Client: The target is a minor tail protein, possibly just one domain of it. Where does my 63-residue minibinder sit on it?

Target sequence: MADLHKRSVQEAVNLSVGGGWSVATVATHGGTSNTDTIHFSLDENTSQIGVYSAVELFFNFATSATDVTVGNDMILPAETLVFIAVPRGLGSTIVFNHLGKGSAGAVRIVEI

Starting binder: SRYFLIHKDLDTGETLAAAQSTEYEKLLEVFESLIKLWPKVKETGFYFYDEDGNLLAFERQIN

Modelled complex:
């Protein structure tokens, strides 16, 4: 039990210090209309993404470029390092769609 | 001090998500989003830890 919990925390730490952040894609949000959604197509072999955003984000994963629907899609908090498994069961083409909530700011995304 | 959220598939042991923040409330927001993201995932669990690895909370999601 204690070993499992320590390994889980260590895994999160290892992800945060991985080498992929030097090549992270940076996007900049400015608009807040659903049509200002940024569509980030994922490589077919990507199993996880790491996301760090200066602003809160609405987001979804879809099989095509799909605008975020404010109020219905998921939210990631600002200034929070998050790693999420890509829902590969959706298909070979998956897009991480994201929109800044209420303010301008940069988003860093790394594919793992 | 930092807090950690780990989301696991309880059947396979696969890590579905990991997040960290100095603000515990931000991990609660991530938790709410992960619930929406995986509503059809089998049995999954959310483990909240402090930086020393002490389990602060556990939430089970059953589909």
């Amino acid at each position: 039990m204690a070993d499992l919990h320590k390994r889980s925390v260590q895994e999160a730490v290892n992800l945060s210090v991985g080498g992929g952040w030097s090549v992270a894609t940076v996007a900049t949000h400015g608009g807040t209309s659903n049509t200002d959604t940024i569509h980030f197509s994922l490589d077919e072999n990507t199993s996880q993404i790491g996301v760090y955003s200066a602003v809160e984000l609405f987001f979804n994963f879809a099989t095509s470029a799909t605008d975020v629907t404010v109020g219905n899609d998921m939210i990631l908090p600002a200034e929070t390092l998050v790693f999420i498994a890509v829902p590969r069961g959706l298909g070979s083409t998956i897009v991480f769609n994201h929109l800044g909530k209420g303010s301008a700011g940069a988003v860093r995304i790394v594919e793992i | 001090s930092r807090y950690f959220l780990i989301h696991k598939d309880l059947d396979t042991g696969e890590t579905l998500a990991a997040a960290q923040s100095t603000e515990y409330e931000k991990l609660l927001e991530v938790f709410e989003s992960l619930i929406k993201l995986w509503p059809k995932v089998k049995e999954t669990g959310f483990y909240f830890y402090d930086e020393d690895g002490n389990l602060l909370a556990f939430e089970r999601q059953i589909n």

Consultant: It lies along a target strand, L81 to A85, pairing backbone to backbone through its own second strand. The binder's helix covers a neighbouring hydrophobic patch, including target F59, F61, M74, P77 and V82, while its first and third strands meet the target helix around H5 and V9. All structures and outcomes here are computed predictions about the interface, not measurements.

Client: What does I6S+E29L do to the starting design?

Consultant: Predicted affinity falls. In the binder's first strand, I6 rests against target S8, a contact serine gives up. On the helix, L29 removes a negative charge near target E56 and adds target I75 to its contact with P77. Binder T15 also loses its hydrogen bond to target E11. The losses seem to outweigh the new packing, though neither mutation is tested alone.

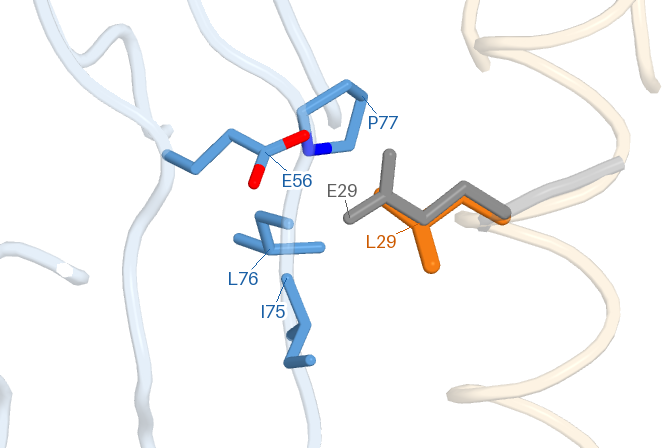
E29L beside target E56, I75 and P77, with the old side chain gray, the new one orange and target residues blue. The close-ups each come from a single predicted structure, whose polar contacts are dashed; some don't hold up in repeat predictions, and the text doesn't count them.

Client: How about L16S+A17L+L55M?

Consultant: Predicted affinity falls sharply, with no reliable placement of the binder. Originally, binder L16 makes a backbone hydrogen bond with target A85, A17 grazes target F83 and I84, and loop residue L55 grazes target H5. Leucine at 17 may crowd the paired strands, but the other mutations could matter too.

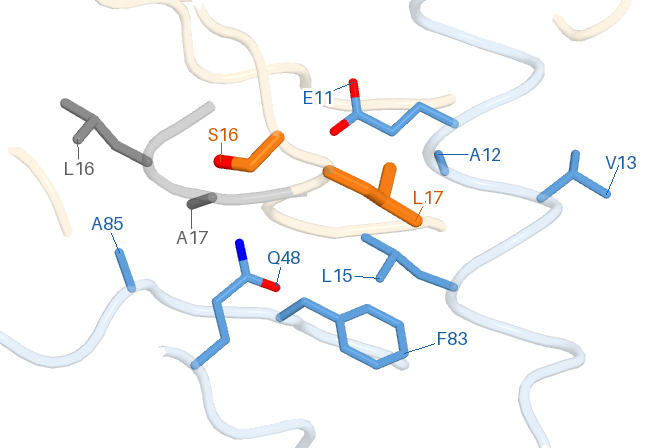
A17L and L16S laid onto the earlier design's pose, near target A12, F83 and A85.

Client: And L16E+E29D?

Consultant: There is a large fall in predicted affinity, and the binding geometry becomes uncertain. Glutamate could in principle keep the backbone bond to target A85, but it brings a charge beside a hydrophobic strand, which may be costly. Aspartate shortens the side chain lying on target P77 while keeping its negative charge near target E56.

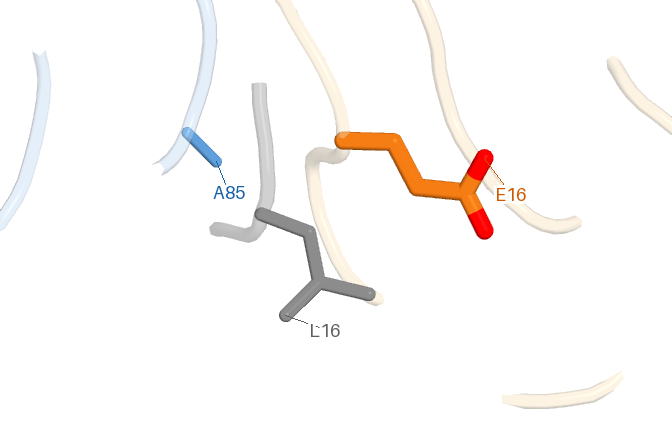
L16E next to target A85.

Client: What happens with L16I+Q20P+V30L?

Consultant: Predicted affinity falls steeply, and no dependable complex emerges. Binder Q20 pairs with the backbone of target L81, and proline, which lacks an amide hydrogen and fits strands poorly, is a natural suspect. The design also reshapes binder L16, beside target A85, and enlarges V30, which nestles against target P77 and V82, so the cause stays open.

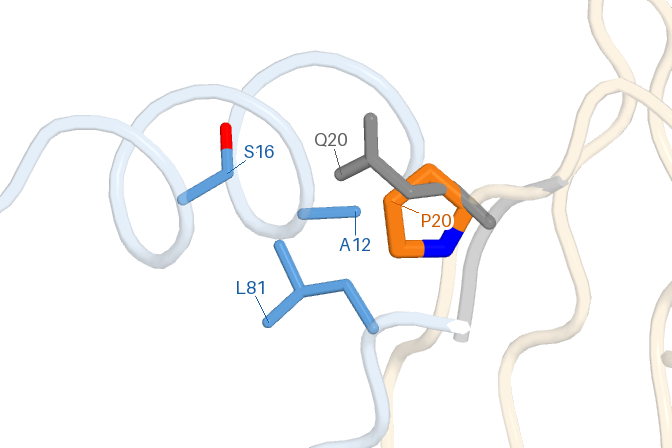
Q20P superimposed on the earlier design's pose, with target A12, S16 and L81.

Client: What about V30Q+L55H?

Consultant: This design falls far below the start in predicted affinity, with its position on the target unresolved. Binder V30 sits on the nonpolar target residues P77 and V82, where a longer, polar glutamine would probably struggle to find hydrogen-bond partners. Binder L55 only brushes target H5, so it seems the less likely cause.

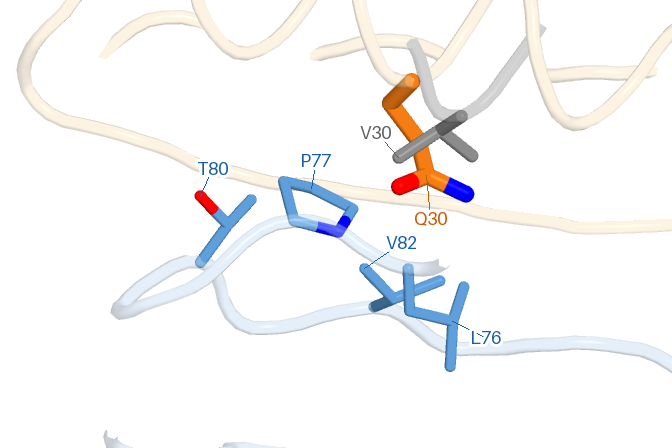
V30Q among target L76, P77, T80 and V82.

Client: Suppose we take I6S+A18I+E29L.

Consultant: Predicted affinity falls heavily, and the binder has no trustworthy fit. I6S+E29L costs less by itself, which points to A18I for the extra damage in this combination. Binder A18 bonds to the backbone of target F83 and tucks its methyl group against target A12. A beta-branched side chain may fit that spot badly.

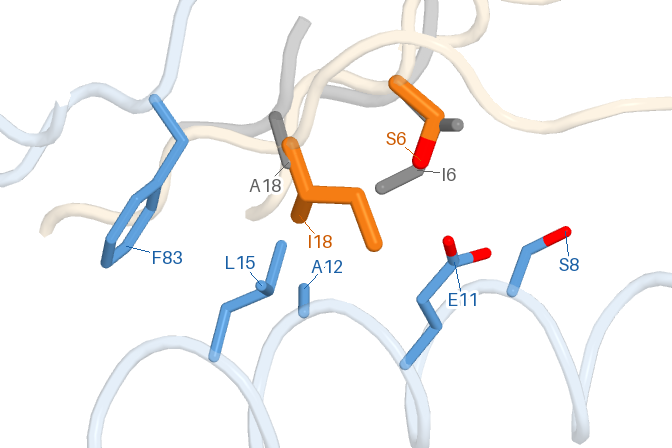
A18I and I6S overlaid on the earlier design's pose, near target S8, A12 and F83.

Client: How does R2M+Y3K+F31K fare?

Consultant: Predicted affinity rises, making this the best design so far. These binder positions lie in the opening loop, first strand and helix, and none touches the target consistently before or after. Binder I6 even loses its packing against target S8, and Y49 its hydrogen bond to target H5. The contacts don't explain the gain.

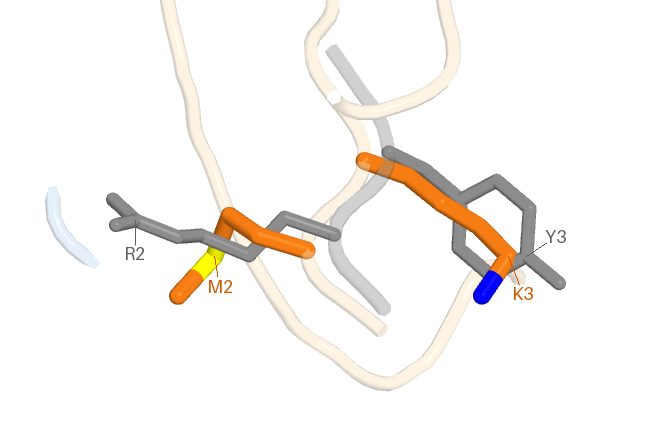
R2M and Y3K, with no target residue close enough to draw.

Client: Keeping those, what does D11R+P39S do?

Consultant: Predicted affinity rises again. Both positions are in binder loops, without lasting target contact in either form. The pair makes the binder's net charge more positive and frees a backbone constraint, but any link to the gain is conjecture. This becomes the best design so far, and all five mutations carry forward.

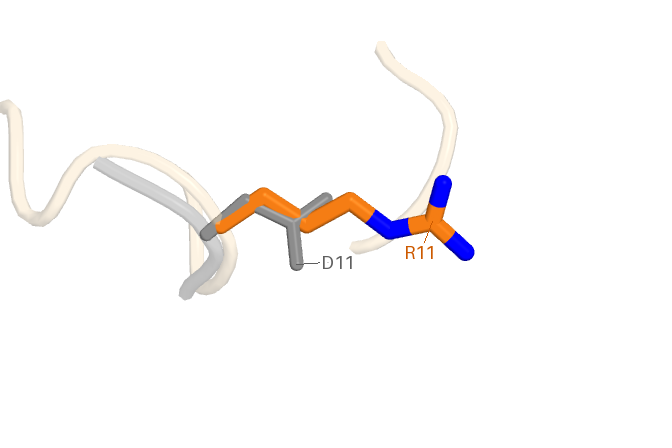
D11R, with no target residue near enough to be shown.

Client: On that background, what about L16W+A17Q+A18L?

Consultant: It brings a steep fall in predicted affinity and leaves no credible binding arrangement. Binder L16 and A18 supply backbone bonds to target A85 and F83, with A17 skimming target F83 and I84 between them. Enlarging three consecutive side chains plausibly keeps the strands from meeting.

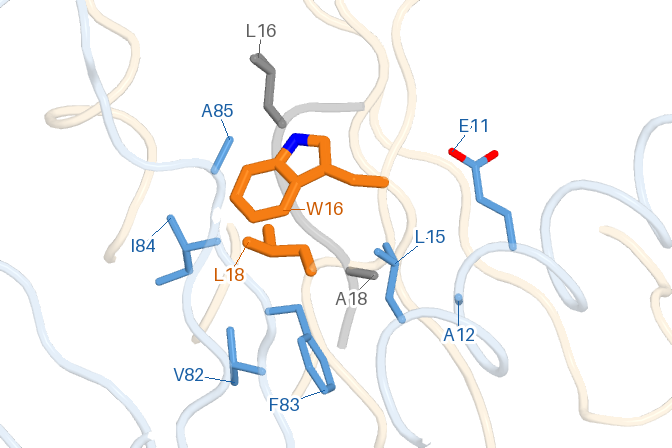
L16W and A18L placed on the earlier design's pose, beside target A12, F83 and A85.

Client: And A18Y+S21P+K26I?

Consultant: Predicted affinity falls a long way. Binder Y18 keeps the backbone bond to target F83 and adds packing on target A12 and F83. However, P21 loses serine's light touch on target T80, I26 stays on target P77 without lysine's hydrogen bond to the target A78 backbone, and binder A19 loses its packing against target V82. Proline may distort the strand's end, compounding the missing bond.

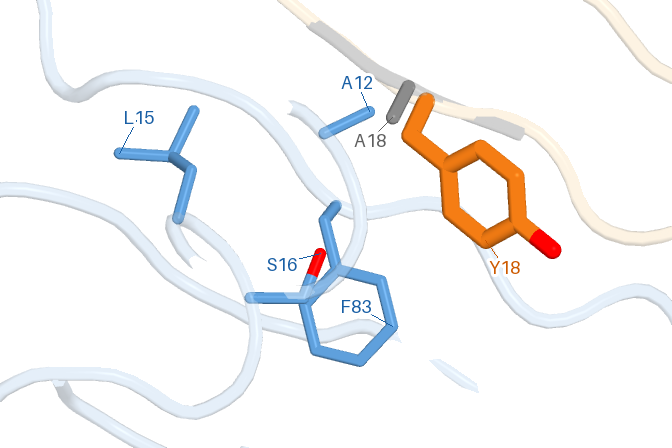
A18Y with target A12, L15, S16 and F83.

Client: What comes of F4L+A18L+G53L?

Consultant: Predicted affinity holds about level, so these mutations aren't kept. Binder L4 hardly reaches target V9, which F4 leans on. Meanwhile L18 retains its backbone bond and gains packing against target V13 and F83, and loop residue L53 settles on target K6, which glycine only grazes. Gains and losses may cancel. Position 18 can evidently hold more than alanine.

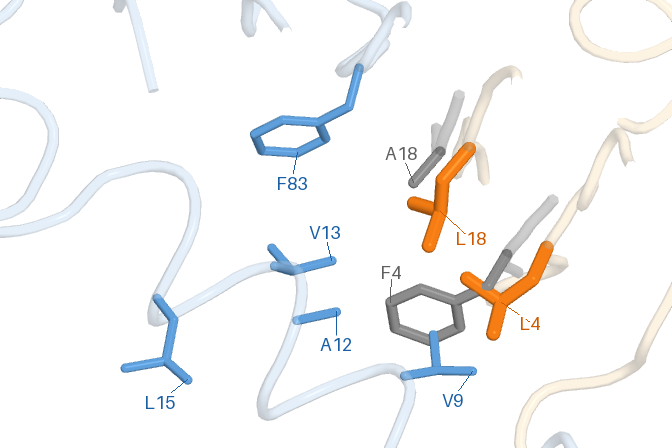
A18L and F4L near target V9, A12, V13 and F83.

Client: What about A19S+Q20S?

Consultant: There is little change in predicted affinity, and the best design so far stands. Binder S19 stays against target V82 and adds a hydrogen bond to the target L81 backbone. S20 loses glutamine's side-chain packing on that leucine but preserves the backbone pairing, which seems to matter more.

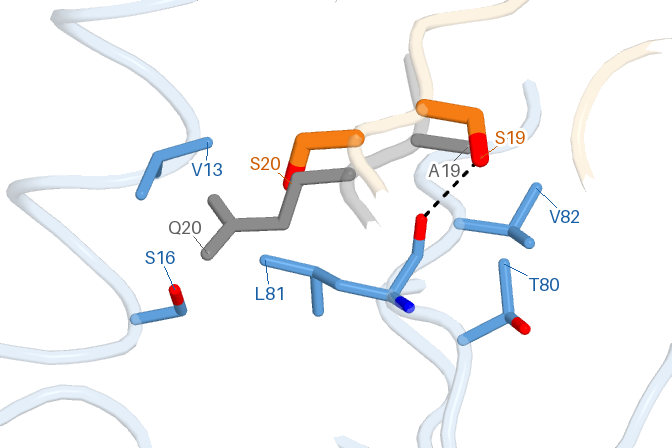
Q20S and A19S alongside target T80, L81 and V82.

Client: How does A17I+S33I+L37M turn out?

Consultant: Predicted affinity falls sharply, and the binder can't be placed with confidence. On its helix, S33 fits against target F59 and M74 and hydrogen-bonds to the target I75 backbone, while L37 covers target F61 and M74. Isoleucine at 33 adds bulk and lacks the hydroxyl, a plausible problem, though crowding at strand position 17 or the more flexible M37 could contribute.

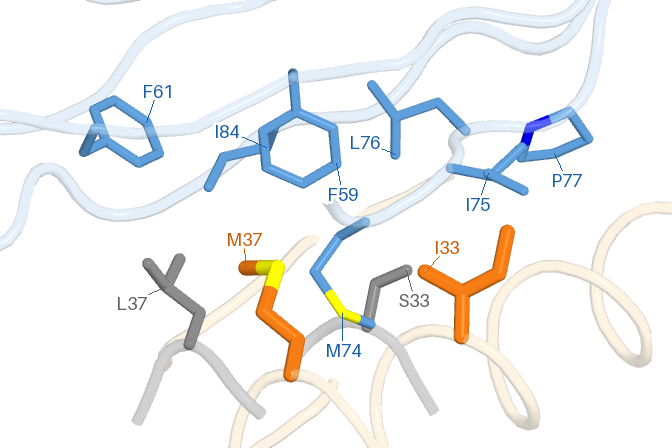
S33I and L37M facing target F59, F61, M74 and I75.

Client: And A18L+Y49W?

Consultant: Predicted affinity is essentially unchanged, so neither is adopted. Binder L18 keeps its backbone bond to target F83 and reaches target V9. In the best design so far, third-strand Y49 lies against target H5 and again hydrogen-bonds to it. Tryptophan gives up both contacts, while binder I6 picks up packing on that histidine. This side of the interface appears able to trade contacts.

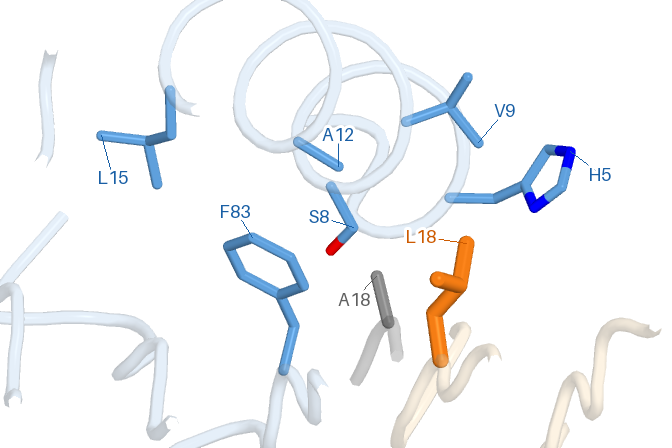
A18L with target V9, A12, L15 and F83.

Client: What does S21A+K26M+E29N do?

Consultant: Predicted affinity falls. Binder A21 brushes target T80 as serine does, and M26 and N29 both remain on target P77. But methionine can't replace lysine's hydrogen bond to the target A78 backbone, and binder F4 loses its packing on target V9. Removing the like charge near target E56 apparently doesn't compensate.

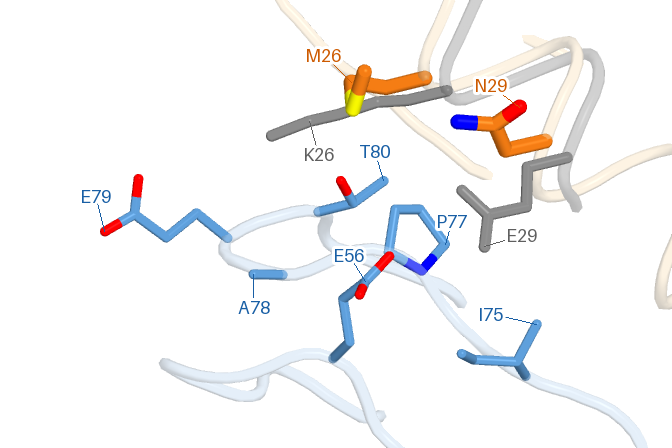
K26M and E29N near target E56, P77 and A78.

Client: What about L16W+A19W+K26Y?

Consultant: The fall in predicted affinity is large, with no convincing docked structure. Binder A19 sits directly against target V82, where tryptophan probably has too little room. The design also adds bulk beside target A85 and removes the lysine that bonds to target A78, so no single mutation can be blamed.

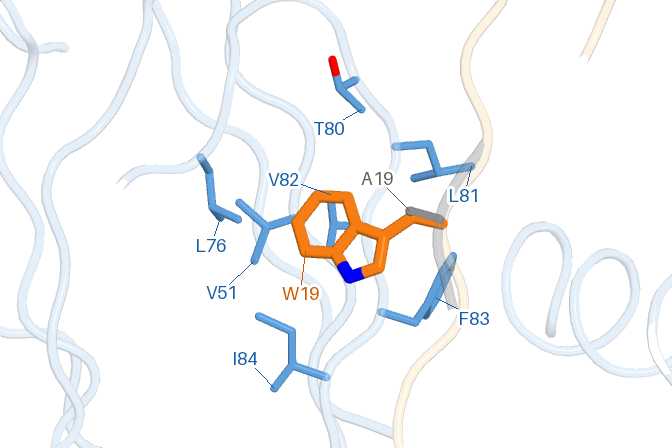
A19W set onto the earlier design's pose, among target L76, T80, V82 and I84.

Client: And Q20I+G53Y?

Consultant: Predicted affinity stays about the same, and the pair isn't kept. Binder I20 preserves both the backbone bond and packing with target L81, and also reaches target V13. Where glycine only skims target K6, binder Y53 lies on target K6 and V9 and hydrogen-bonds to target Q10. The contacts don't reveal why these additions bring no gain.

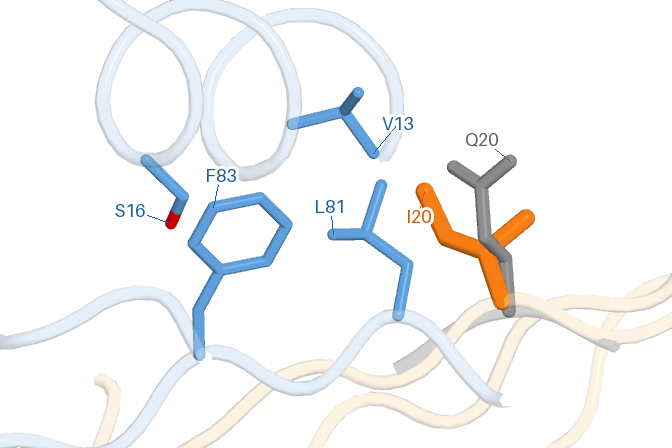
Q20I beside target V13, S16, L81 and F83.

Client: Which design is best overall?

Consultant: The one carrying R2M+Y3K+D11R+F31K+P39S. Its predicted affinity is far above the start's and its interface is modelled confidently, although none of those mutations makes steady contact with the target.

Its sequence: SMKFLIHKDLRTGETLAAAQSTEYEKLLEVKESLIKLWSKVKETGFYFYDEDGNLLAFERQIN

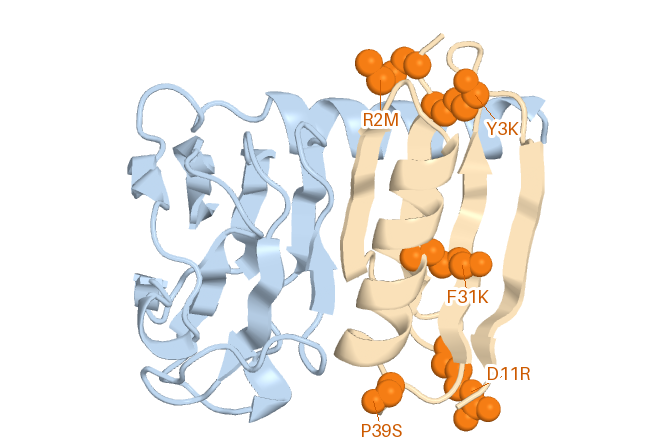
The whole final complex, with the target pale blue, the binder pale orange and side chains that differ from the start as orange spheres.

Client: So what does this target want from a binder?

Consultant: The predictions favor an undisturbed strand pairing, with binder L16, A18 and Q20 bonded to the backbones of target A85, F83 and L81. They favor leucine at binder position 16, alanine at 17 and a small residue, alanine or serine, at 19. Position 20 accepts serine or isoleucine. Position 18 tolerates leucine in some combinations, whereas designs with isoleucine or tyrosine there fare badly.

On the binder's helix, they favor K26 and the small, polar S33 for hydrogen bonds to the target backbone at A78 and I75. Hydrophobic packing comes from binder V30 on target P77 and V82, L37 on target F61 and M74, and W38 on target A85 and P87, though W38 is never varied. Contacts from binder F4 and Y49 to the target helix look more negotiable.

The predictions argue against proline or a run of bulky residues in the pairing strand, a polar residue at 30, and losing the hydrogen bonds from 26 and 33, all inferred from combined mutations. Extra contacts don't necessarily raise predicted affinity, so positions away from the interface deserve attention too.